The surface covered by this nanobody lies on 5-hydroxyisourate hydrolase from an unclassified Pseudoalteromonas. It spans several strands and their neighbouring loops, with nonpolar side chains set among polar and charged ones. Every structure and outcome described here comes from prediction, and nothing has been measured.

Target sequence: MSKSPITTHILDTSTGKPAANVAVKLFKLTNNEWVQLTQGKTDSDGRITDWLNTEVEFATYKLVFDLDSYYQNQPTPAFYPEAQITFRLQDTKHHHIPLLLSPFGYSTYRGS

Starting nanobody: EVQLVESGGGLVQAGGSLRLSCVASGIEEPPPVLAWYRQPPGNERDWVATIHETSTTYADSVKGRFTVSRDNAKNTLYLQMNSLEPEDTATYYCWDFEDDIWGQGTLVTVSS

Here is the predicted structure of the unmutated complex.
């Protein structure tokens, strides 16, 4: 299987389960404007792995996660309607950018 | 390449304690997010606890009795189980969130 050069994965740390069916958009900063490159929804394992099939440039990118749609299906009301993660692509290795999500906090790290 | 091997399971009387270990190998860096799950006989696999750095979360059924911790120098995840009940009888698995890799499991039997 060929992974896209930028992938993501969502874990709901309040339940220990992946967050499925979350809409995510990927943007690239071009001429001081955010240009959407692609979008997708997380699968049953909370992953998006195959939504971009073009080569990527060394640039600044942003992931935007639609959390309202996720929390509509949860007993906990949404505090964060969305999460945004801005990062730089600075090498040719795969860039995995997961979201660790809880009701009143979220975090990320560069995965493998 | 990443492998997880659980150990420390066994037979214990109700009210007793056990400490489970999960050793990660084939890794360049410690896995950022690790979790424990358990599968009672004839049932589905249930989430037990998750750890990311020092942040821990627990299923309601184990809060106050179980403690998850890790030693990154040894690439080892631990589960300290106290005040064990017959309902805790299960095969316990560790899980690497990023790599989606499970260990083989270690059986814990709690006798009344």
């Amino acid at each position: 299987m060929s992974k896209s050069p930028i992938t993501t994965h969502i874990l709901d740390t309040s339940t220990g389960k992946p967050a499925a069916n979350v809409a995510v958009k990927l943007f690239k900063l071009t001429n001081n404007e955010w240009v959407q490159l692609t979008q997708g929804k997380t699968d049953s394992d909370g992953r998006i792995t195959d939504w971009l099939n073009t080569e990527v440039e060394f640039a600044t990118y942003k992931l935007v996660f639609d959390l309202d749609s996720y929390y509509q299906n949860q007993p906990t009301p949404a505090f964060y309607p969305e999460a945004q993660i801005t990062f730089r692509l600075q090498d040719t290795k795969h860039h995995h950018i997961p979201l660790l999500l809880s009701p009143f906090g979220y975090s990320t790290y560069r995965g493998s | 390449e990443v492998q997880l091997v659980e150990s420390g399971g066994g037979l214990v009387q109700a009210g007793g304690s056990l400490r489970l270990s999960c050793v990660a190998s084939g890794i360049e860096e410690p896995p950022p997010v690790l979790a424990w799950y358990r599968q009672p006989p004839g049932n589905e696999r249930d989430w037990v606890a998750t750890i990311h750095e020092t942040s821990t979360t627990y299923a309601d059924s184990v809060k106050g009795r179980f403690t998850v911790s890790r030693d990154n120098a040894k690439n080892t995840l631990y589960l300290q189980m106290n005040s064990l009940e017959p309902e805790d009888t299960a095969t316990y698995y560790c899980w690497d969130f990023e790599d989606d890799i499970w260990g083989q499991g270690t059986l814990v039997t709690v006798s009344s």

Residues are numbered sequentially along each chain, without an antibody numbering scheme. The target's strands present H9, I10, L11, G16, R47, H96 and L100, while its loops supply T13 to T15, D45, P98, Y109, G111 and S112. All three of the binder's CDR loops reach this surface, as do its framework residues Y37 and W47. Every mutation is in the binder, and each design is built from the best design so far and compared with it.

What does V33→I do in CDR1? The design ranks worse. Valine rests against the target's L100 and Y109, but with isoleucine the binder cannot be placed with confidence. Isoleucine is also nonpolar and branched, so the likely difficulty is finding room for its extra carbon. Valine stays.

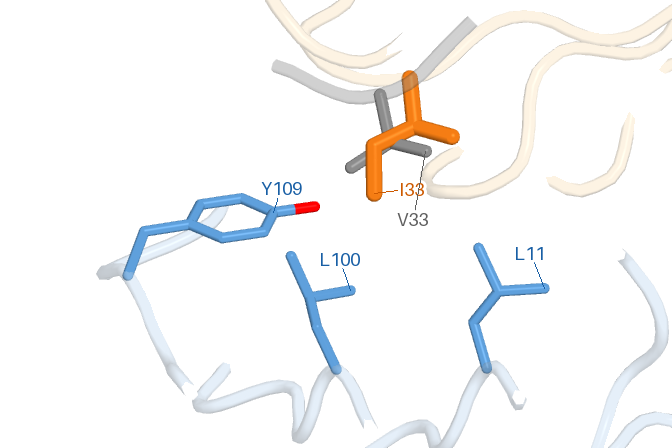
V33→I is shown near the target's L11, L100 and Y109, with the old side chain in gray, the new one in orange and target residues in blue. The close-ups each come from a single predicted structure, whose polar contacts are dashed; the text goes by what most predictions agree on, which may be fewer bonds.

How does P31→L/H52→F, in CDR1 and CDR2, fare? It comes out ahead in the prediction, and both mutations are carried forward. Position 31 makes no consistent contact with the target before or after. Phenylalanine keeps histidine's contacts with the target's L100 and Y109 and also reaches S107. A nonpolar ring plausibly suits those leucine and tyrosine neighbours, although the gain cannot be assigned to either mutation alone.

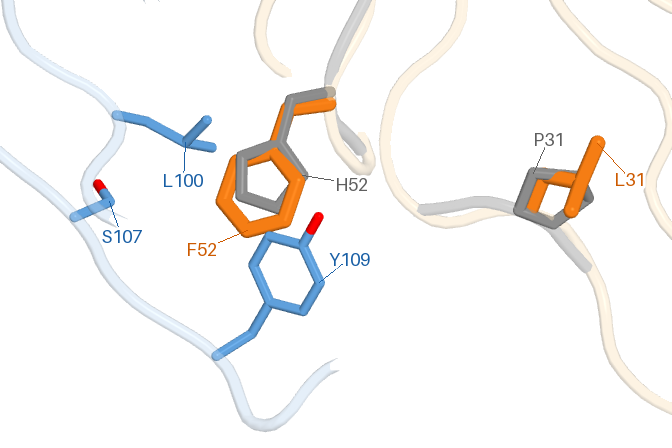
P31→L/H52→F is shown with the target's L100, S107 and Y109.

What follows from F97→W in CDR3? This design ranks better and becomes the best so far. Phenylalanine lies against the target's H9, I10, L11, P98 and L100. Tryptophan keeps these contacts, extends to Y109 and hydrogen-bonds to H9. Elsewhere, the binder's T57 settles against target T13, and its E98 gains a hydrogen bond to target Y109. The broader ring, with its NH donor, seems well matched to a largely nonpolar patch that includes a histidine.

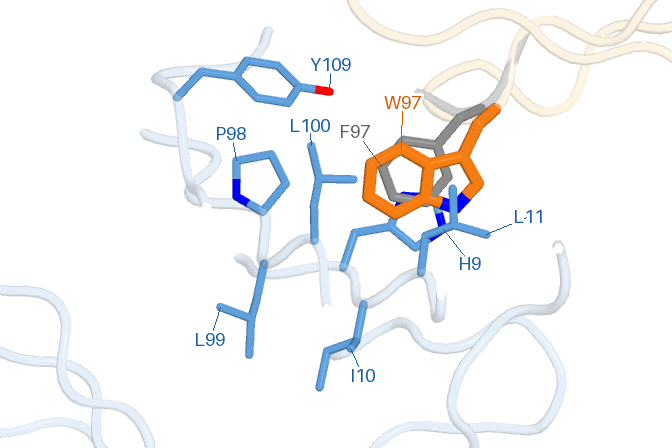
F97→W is shown among the target's H9, I10, L11, P98, L99, L100 and Y109.

Next door in CDR3, what is the effect of E98→A? The design falls far behind in the prediction. Glutamate lies against the target's H96 and G111 and hydrogen-bonds to Y109 and S112, while its backbone bonds to R47. With alanine, no reliable binding arrangement emerges. A methyl group has neither the reach nor the polar atoms to stand in for glutamate, which probably explains the drop. E98 is retained.

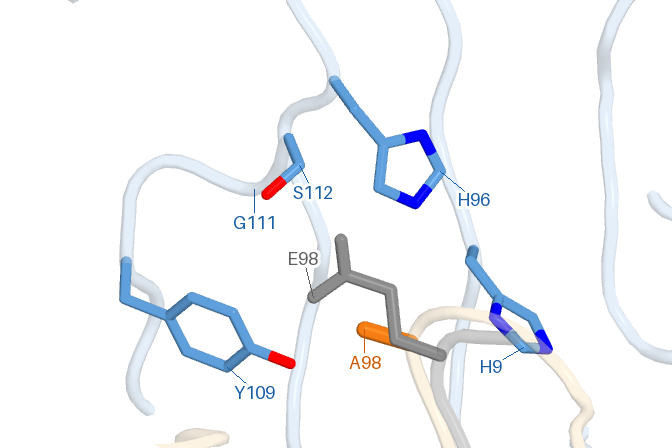
E98→A is shown with the target's H9, H96, Y109, G111 and S112.

Where does F52→L/T57→S, both in CDR2, leave the design? It ranks far worse and is set aside. Beforehand, F52 touches the target's L100 and Y109, and T57 both touches T13 and hydrogen-bonds to its backbone. Afterwards the binder's position is uncertain. Leucine gives up a flat ring and serine gives up a methyl group, so either or both could spoil the fit.

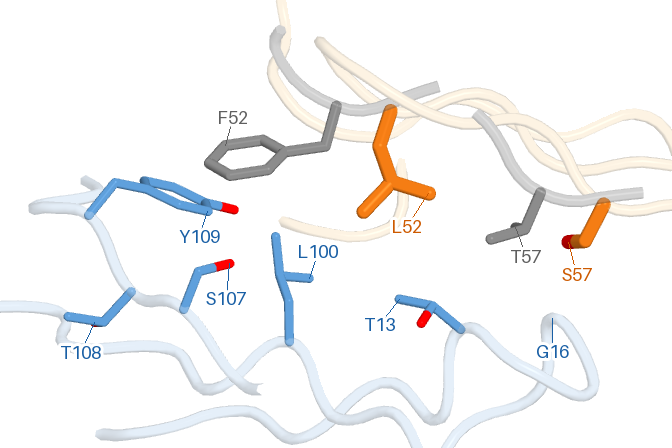
F52→L/T57→S is shown with the target's T13, G16, L100, S107, T108 and Y109.

Back in CDR1, how does V33→L compare? It comes out far behind in the prediction. Valine's contacts with the target's L100 and Y109 give way to a complex that cannot be modelled confidently. Leucine is longer and branches farther from the backbone. Together with the isoleucine result, this suggests that the position needs a compact shape as well as nonpolar character.

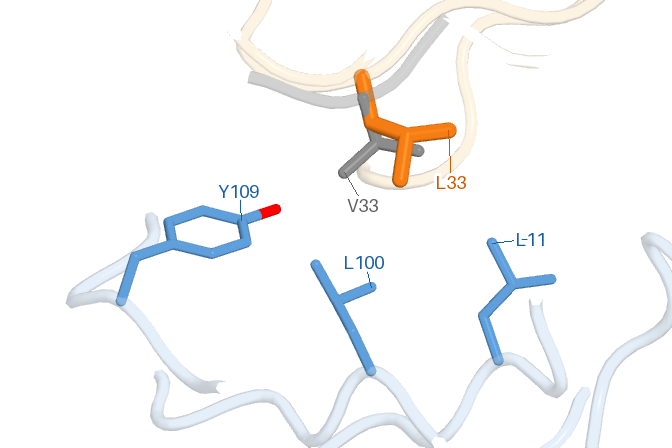
V33→L is shown beside the target's L11, L100 and Y109.

What comes of W95→V/D99→K in CDR3? The pair ranks far worse and is not kept. Tryptophan leans on the target's L11, whereas valine makes no lasting contact. At position 99, an aspartate that only grazes target R47 becomes a lysine that hydrogen-bonds to S112. The binder's W97 also loses its hydrogen bond to target H9. The new bond apparently fails to offset the losses, though the two mutations' effects cannot be separated.

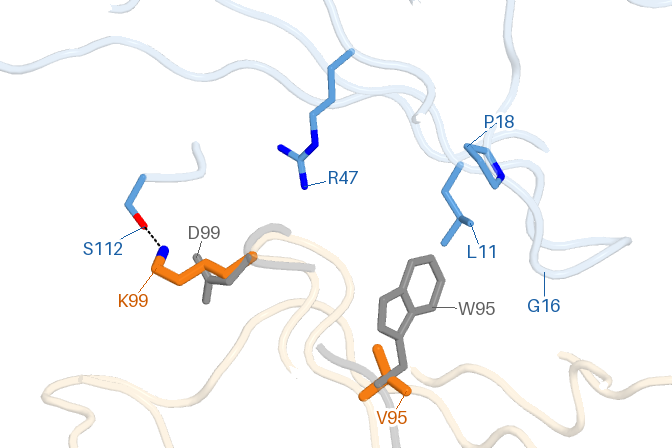
W95→V/D99→K is shown with the target's L11, G16, P18, R47 and S112.

How does the design respond to E98→L? It lands far behind in the prediction, so glutamate stays. Where glutamate hydrogen-bonds to the target's Y109 and S112, leucine leaves the binder without a dependable placement. Leucine offers more bulk than alanine but has no polar tip, suggesting that simply occupying the space beside target H96 and G111 is not enough.

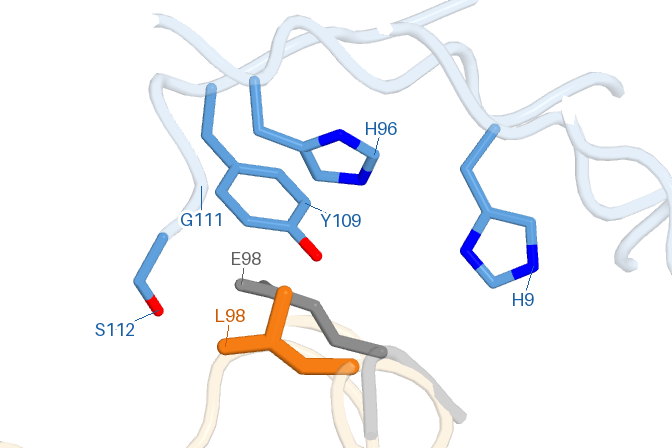
E98→L is laid onto the earlier design's pose, with the target's H9, H96, Y109, G111 and S112.

What does F52→I do in CDR2? The design ranks far worse. Phenylalanine sits against the target's L100 and Y109, while the isoleucine version has no trustworthy docked position. Because this mutation is made alone, it shows that not every hydrophobic side chain will serve. A flat ring probably fits these neighbours in a way that a branched chain cannot, and F52 remains.

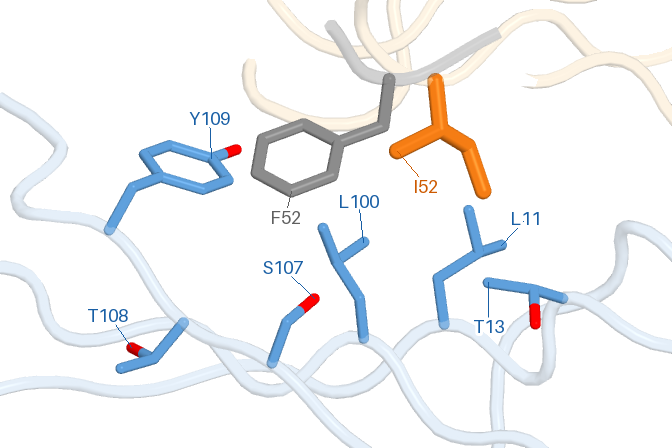
F52→I is shown with the target's L11, T13, L100, S107, T108 and Y109.

And P32→I, in CDR1? This one comes out far behind in the prediction, and proline is kept. Both side chains touch the target's Y109, although the binder's E98 loses a hydrogen bond to target S112. These contacts do not readily explain so large a drop. One possibility is that proline's constrained backbone helps hold the loop in shape.

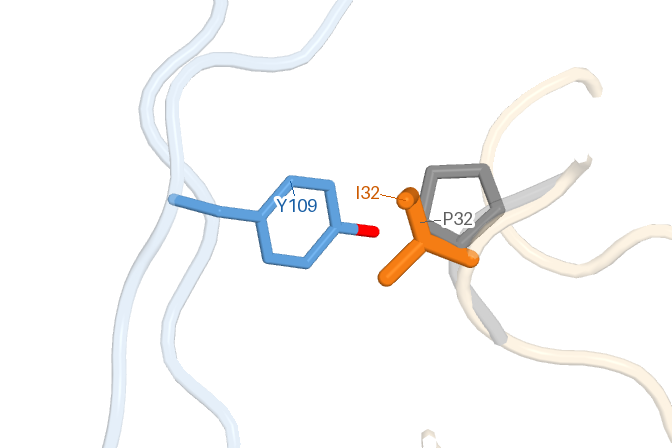
P32→I is shown next to the target's Y109.

How does T50→R/D100→T, in CDR2 and CDR3, turn out? It ranks far worse, and neither mutation is adopted. The binder's T50 only brushes target L11, and its D100 sits near the like-charged target D45. After the change, the complex is too uncertain for contacts to be read. Removing a repulsion should help in principle, while a long, charged arginine could be awkward beside a leucine, but neither idea is tested separately.

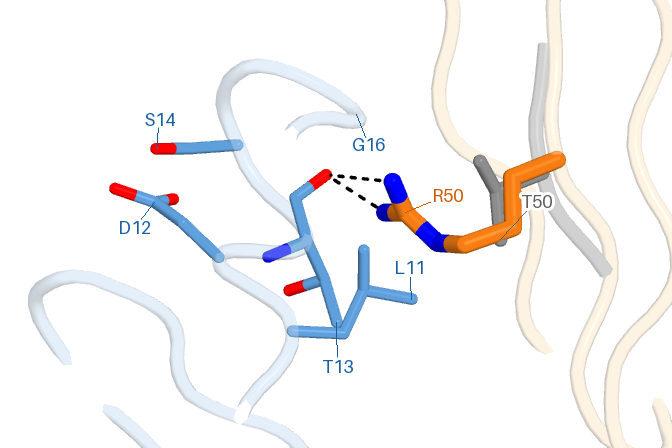
T50→R is shown with the target's L11, D12, T13, S14 and G16.

What happens with V33→N in CDR1? The prediction puts it far behind the best design so far. Valine's seat against the target's L100 and Y109 is replaced by no clear binding mode. Asparagine is fairly small, but its amide is polar and probably ill suited to these neighbours. With the larger side chains also behind, the position appears selective for both shape and chemistry.

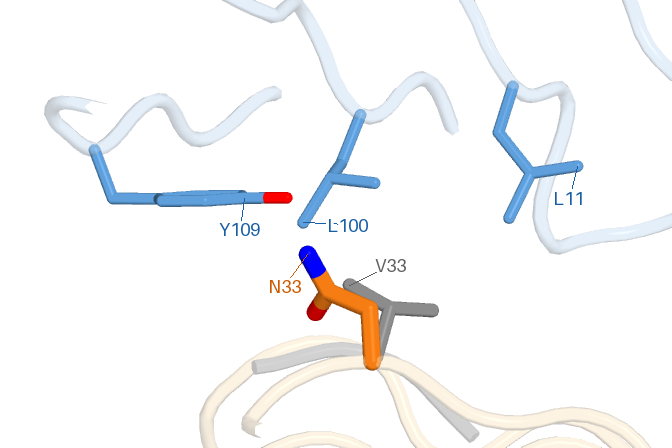
V33→N is laid onto the earlier design's pose, with the target's L11, L100 and Y109.

Where does T57→Y in CDR2 rank? It ranks better, and tyrosine is carried forward. Threonine touches the target's T13 and hydrogen-bonds to its backbone, whereas tyrosine keeps the touch without the bond. The binder's E98 also loses its bond to the side chain of target S112, though it still bonds to that residue's backbone. The ring may cover T13 more fully, but the contacts alone do not account for the gain.

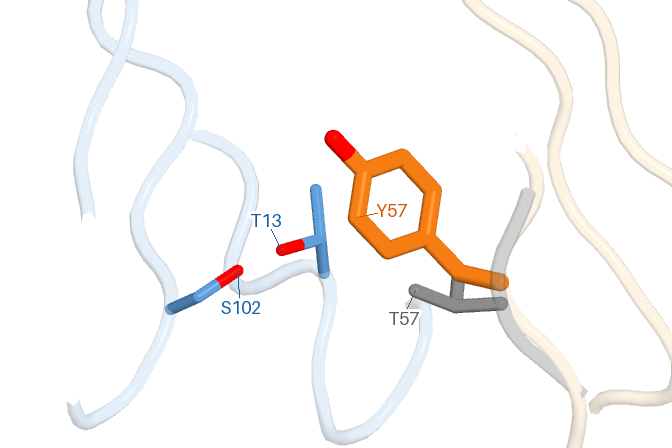
T57→Y is shown with the target's T13 and S102.

What is the result of W97→T in CDR3? The design comes out far behind in the prediction. Tryptophan spans the target's H9, I10, L11, P98, L100 and Y109, and with threonine the binder finds no convincing position. Threonine can form hydrogen bonds but is presumably much too small to cover this patch, as phenylalanine and tryptophan both do. W97 stays.

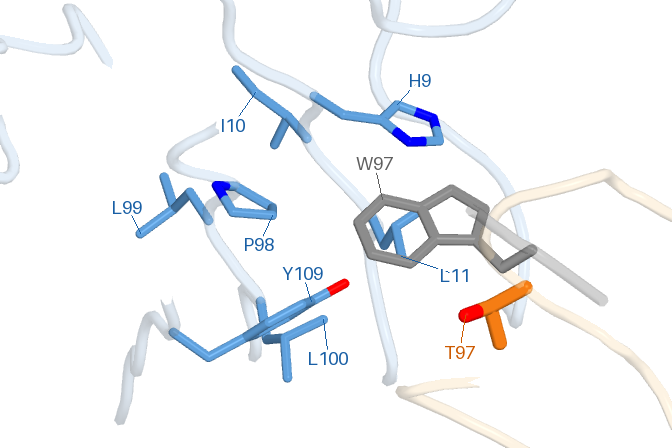
W97→T is shown among the target's H9, I10, L11, P98, L99, L100 and Y109.

How does F52→Y compare in CDR2? It ranks far worse, so phenylalanine is retained. The ring's contact with the target's L100 and Y109 gives way to an uncertain complex, although tyrosine adds only a hydroxyl. Since the smaller, polar histidine is accommodated here in the starting design, a lack of room at the ring's tip seems a likelier reason than polarity alone.

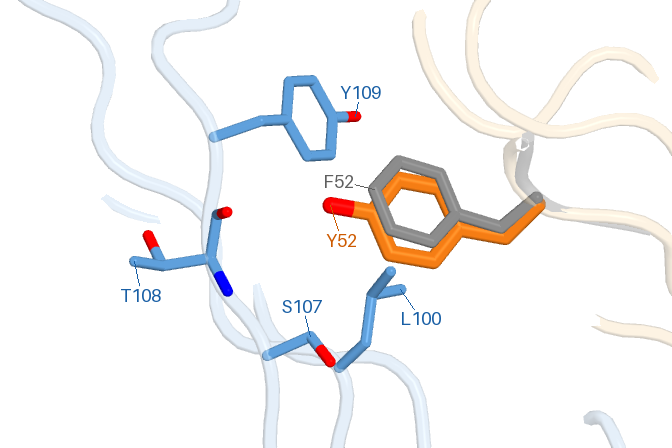
F52→Y is laid onto the earlier design's pose, with the target's L100, S107, T108 and Y109.

What about E53→L, also in CDR2? The design ranks about the same, and the mutation is not carried forward. Neither glutamate nor leucine holds a contact with the target. That probably explains why exchanging a charged side chain for a greasy one matters so little, even right beside the binder's sensitive F52.

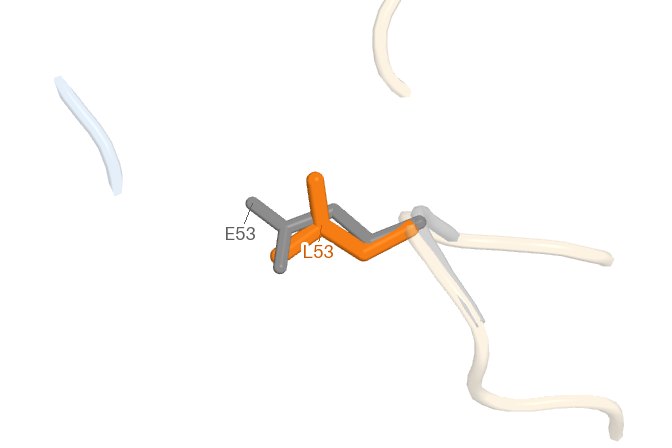
E53→L is shown with no target residue close enough to be drawn.

What does E98→Q do in CDR3? It comes out far behind in the prediction. Glutamate lies by the target's H96 and G111 and hydrogen-bonds to Y109 and the backbone of S112, but the glutamine version cannot be positioned reliably. Glutamine has nearly the same shape and can still form hydrogen bonds. With alanine and leucine also far behind, the charged carboxylate itself seems to be what matters, and E98 stays.

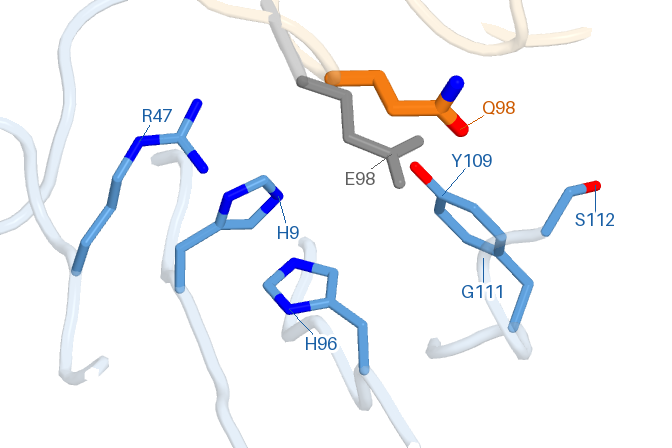
E98→Q is shown with the target's H9, R47, H96, Y109, G111 and S112.

How does P32→Y/Y57→L, in CDR1 and CDR2, fare? The pair ranks far worse and is dropped. The binder's P32 touches target Y109 and its Y57 touches target T13, but once both are changed the prediction settles on no firm arrangement. Losing proline could be enough, given the isoleucine result at position 32, so the effect of leucine at 57 remains unknown.

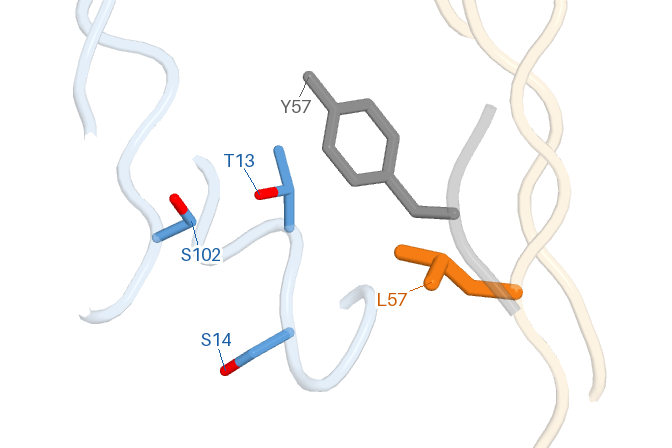
Y57→L is shown with the target's T13, S14 and S102.

The best design overall carries P31→L/H52→F/T57→Y/F97→W. It ranks far better than the starting nanobody, and its interface is predicted with confidence.

Final sequence: EVQLVESGGGLVQAGGSLRLSCVASGIEEPLPVLAWYRQPPGNERDWVATIFETSTYYADSVKGRFTVSRDNAKNTLYLQMNSLEPEDTATYYCWDWEDDIWGQGTLVTVSS

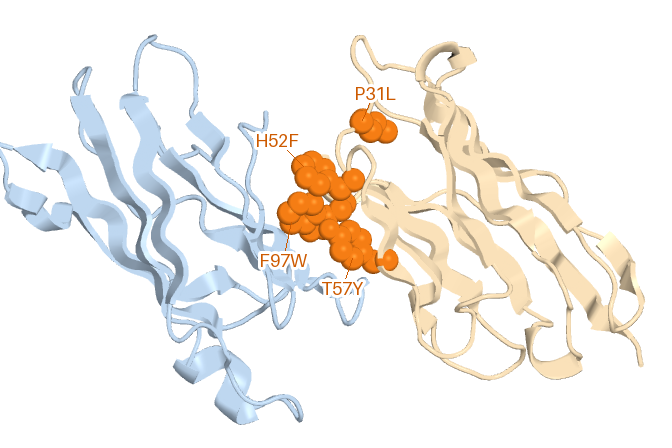
The whole final complex is shown with the target in pale blue, the binder in pale orange and the side chains that differ from the start as orange spheres.

For this target, the predictions favor a large aromatic side chain at binder position 97, with tryptophan best among those tried, covering the target's H9, I10, L11, P98, L100 and Y109 and hydrogen-bonding to H9. Beside it they favor glutamate at binder position 98, reaching the target's Y109 and S112. Around the target's L100 and Y109, they favor a closely fitted nonpolar group made of the binder's P32, V33 and F52. Tyrosine is preferred to threonine at binder position 57, against target T13. The binder's W95 rests on target L11 and P18, and its framework Y37 and W47 meet the target's S14 to G16 stretch, though none of these is tested alone.

The predictions argue against shrinking binder position 97, removing the carboxylate at 98, replacing proline at 32, making 33 larger or polar, and putting a branched chain or a ring hydroxyl at 52. Position 53 appears tolerant, and the value of removing the like-charge pairing between binder D100 and target D45 is unresolved. At the closely fitted positions, even a conservative mutation can rank far worse, so shape deserves as much attention as chemical class.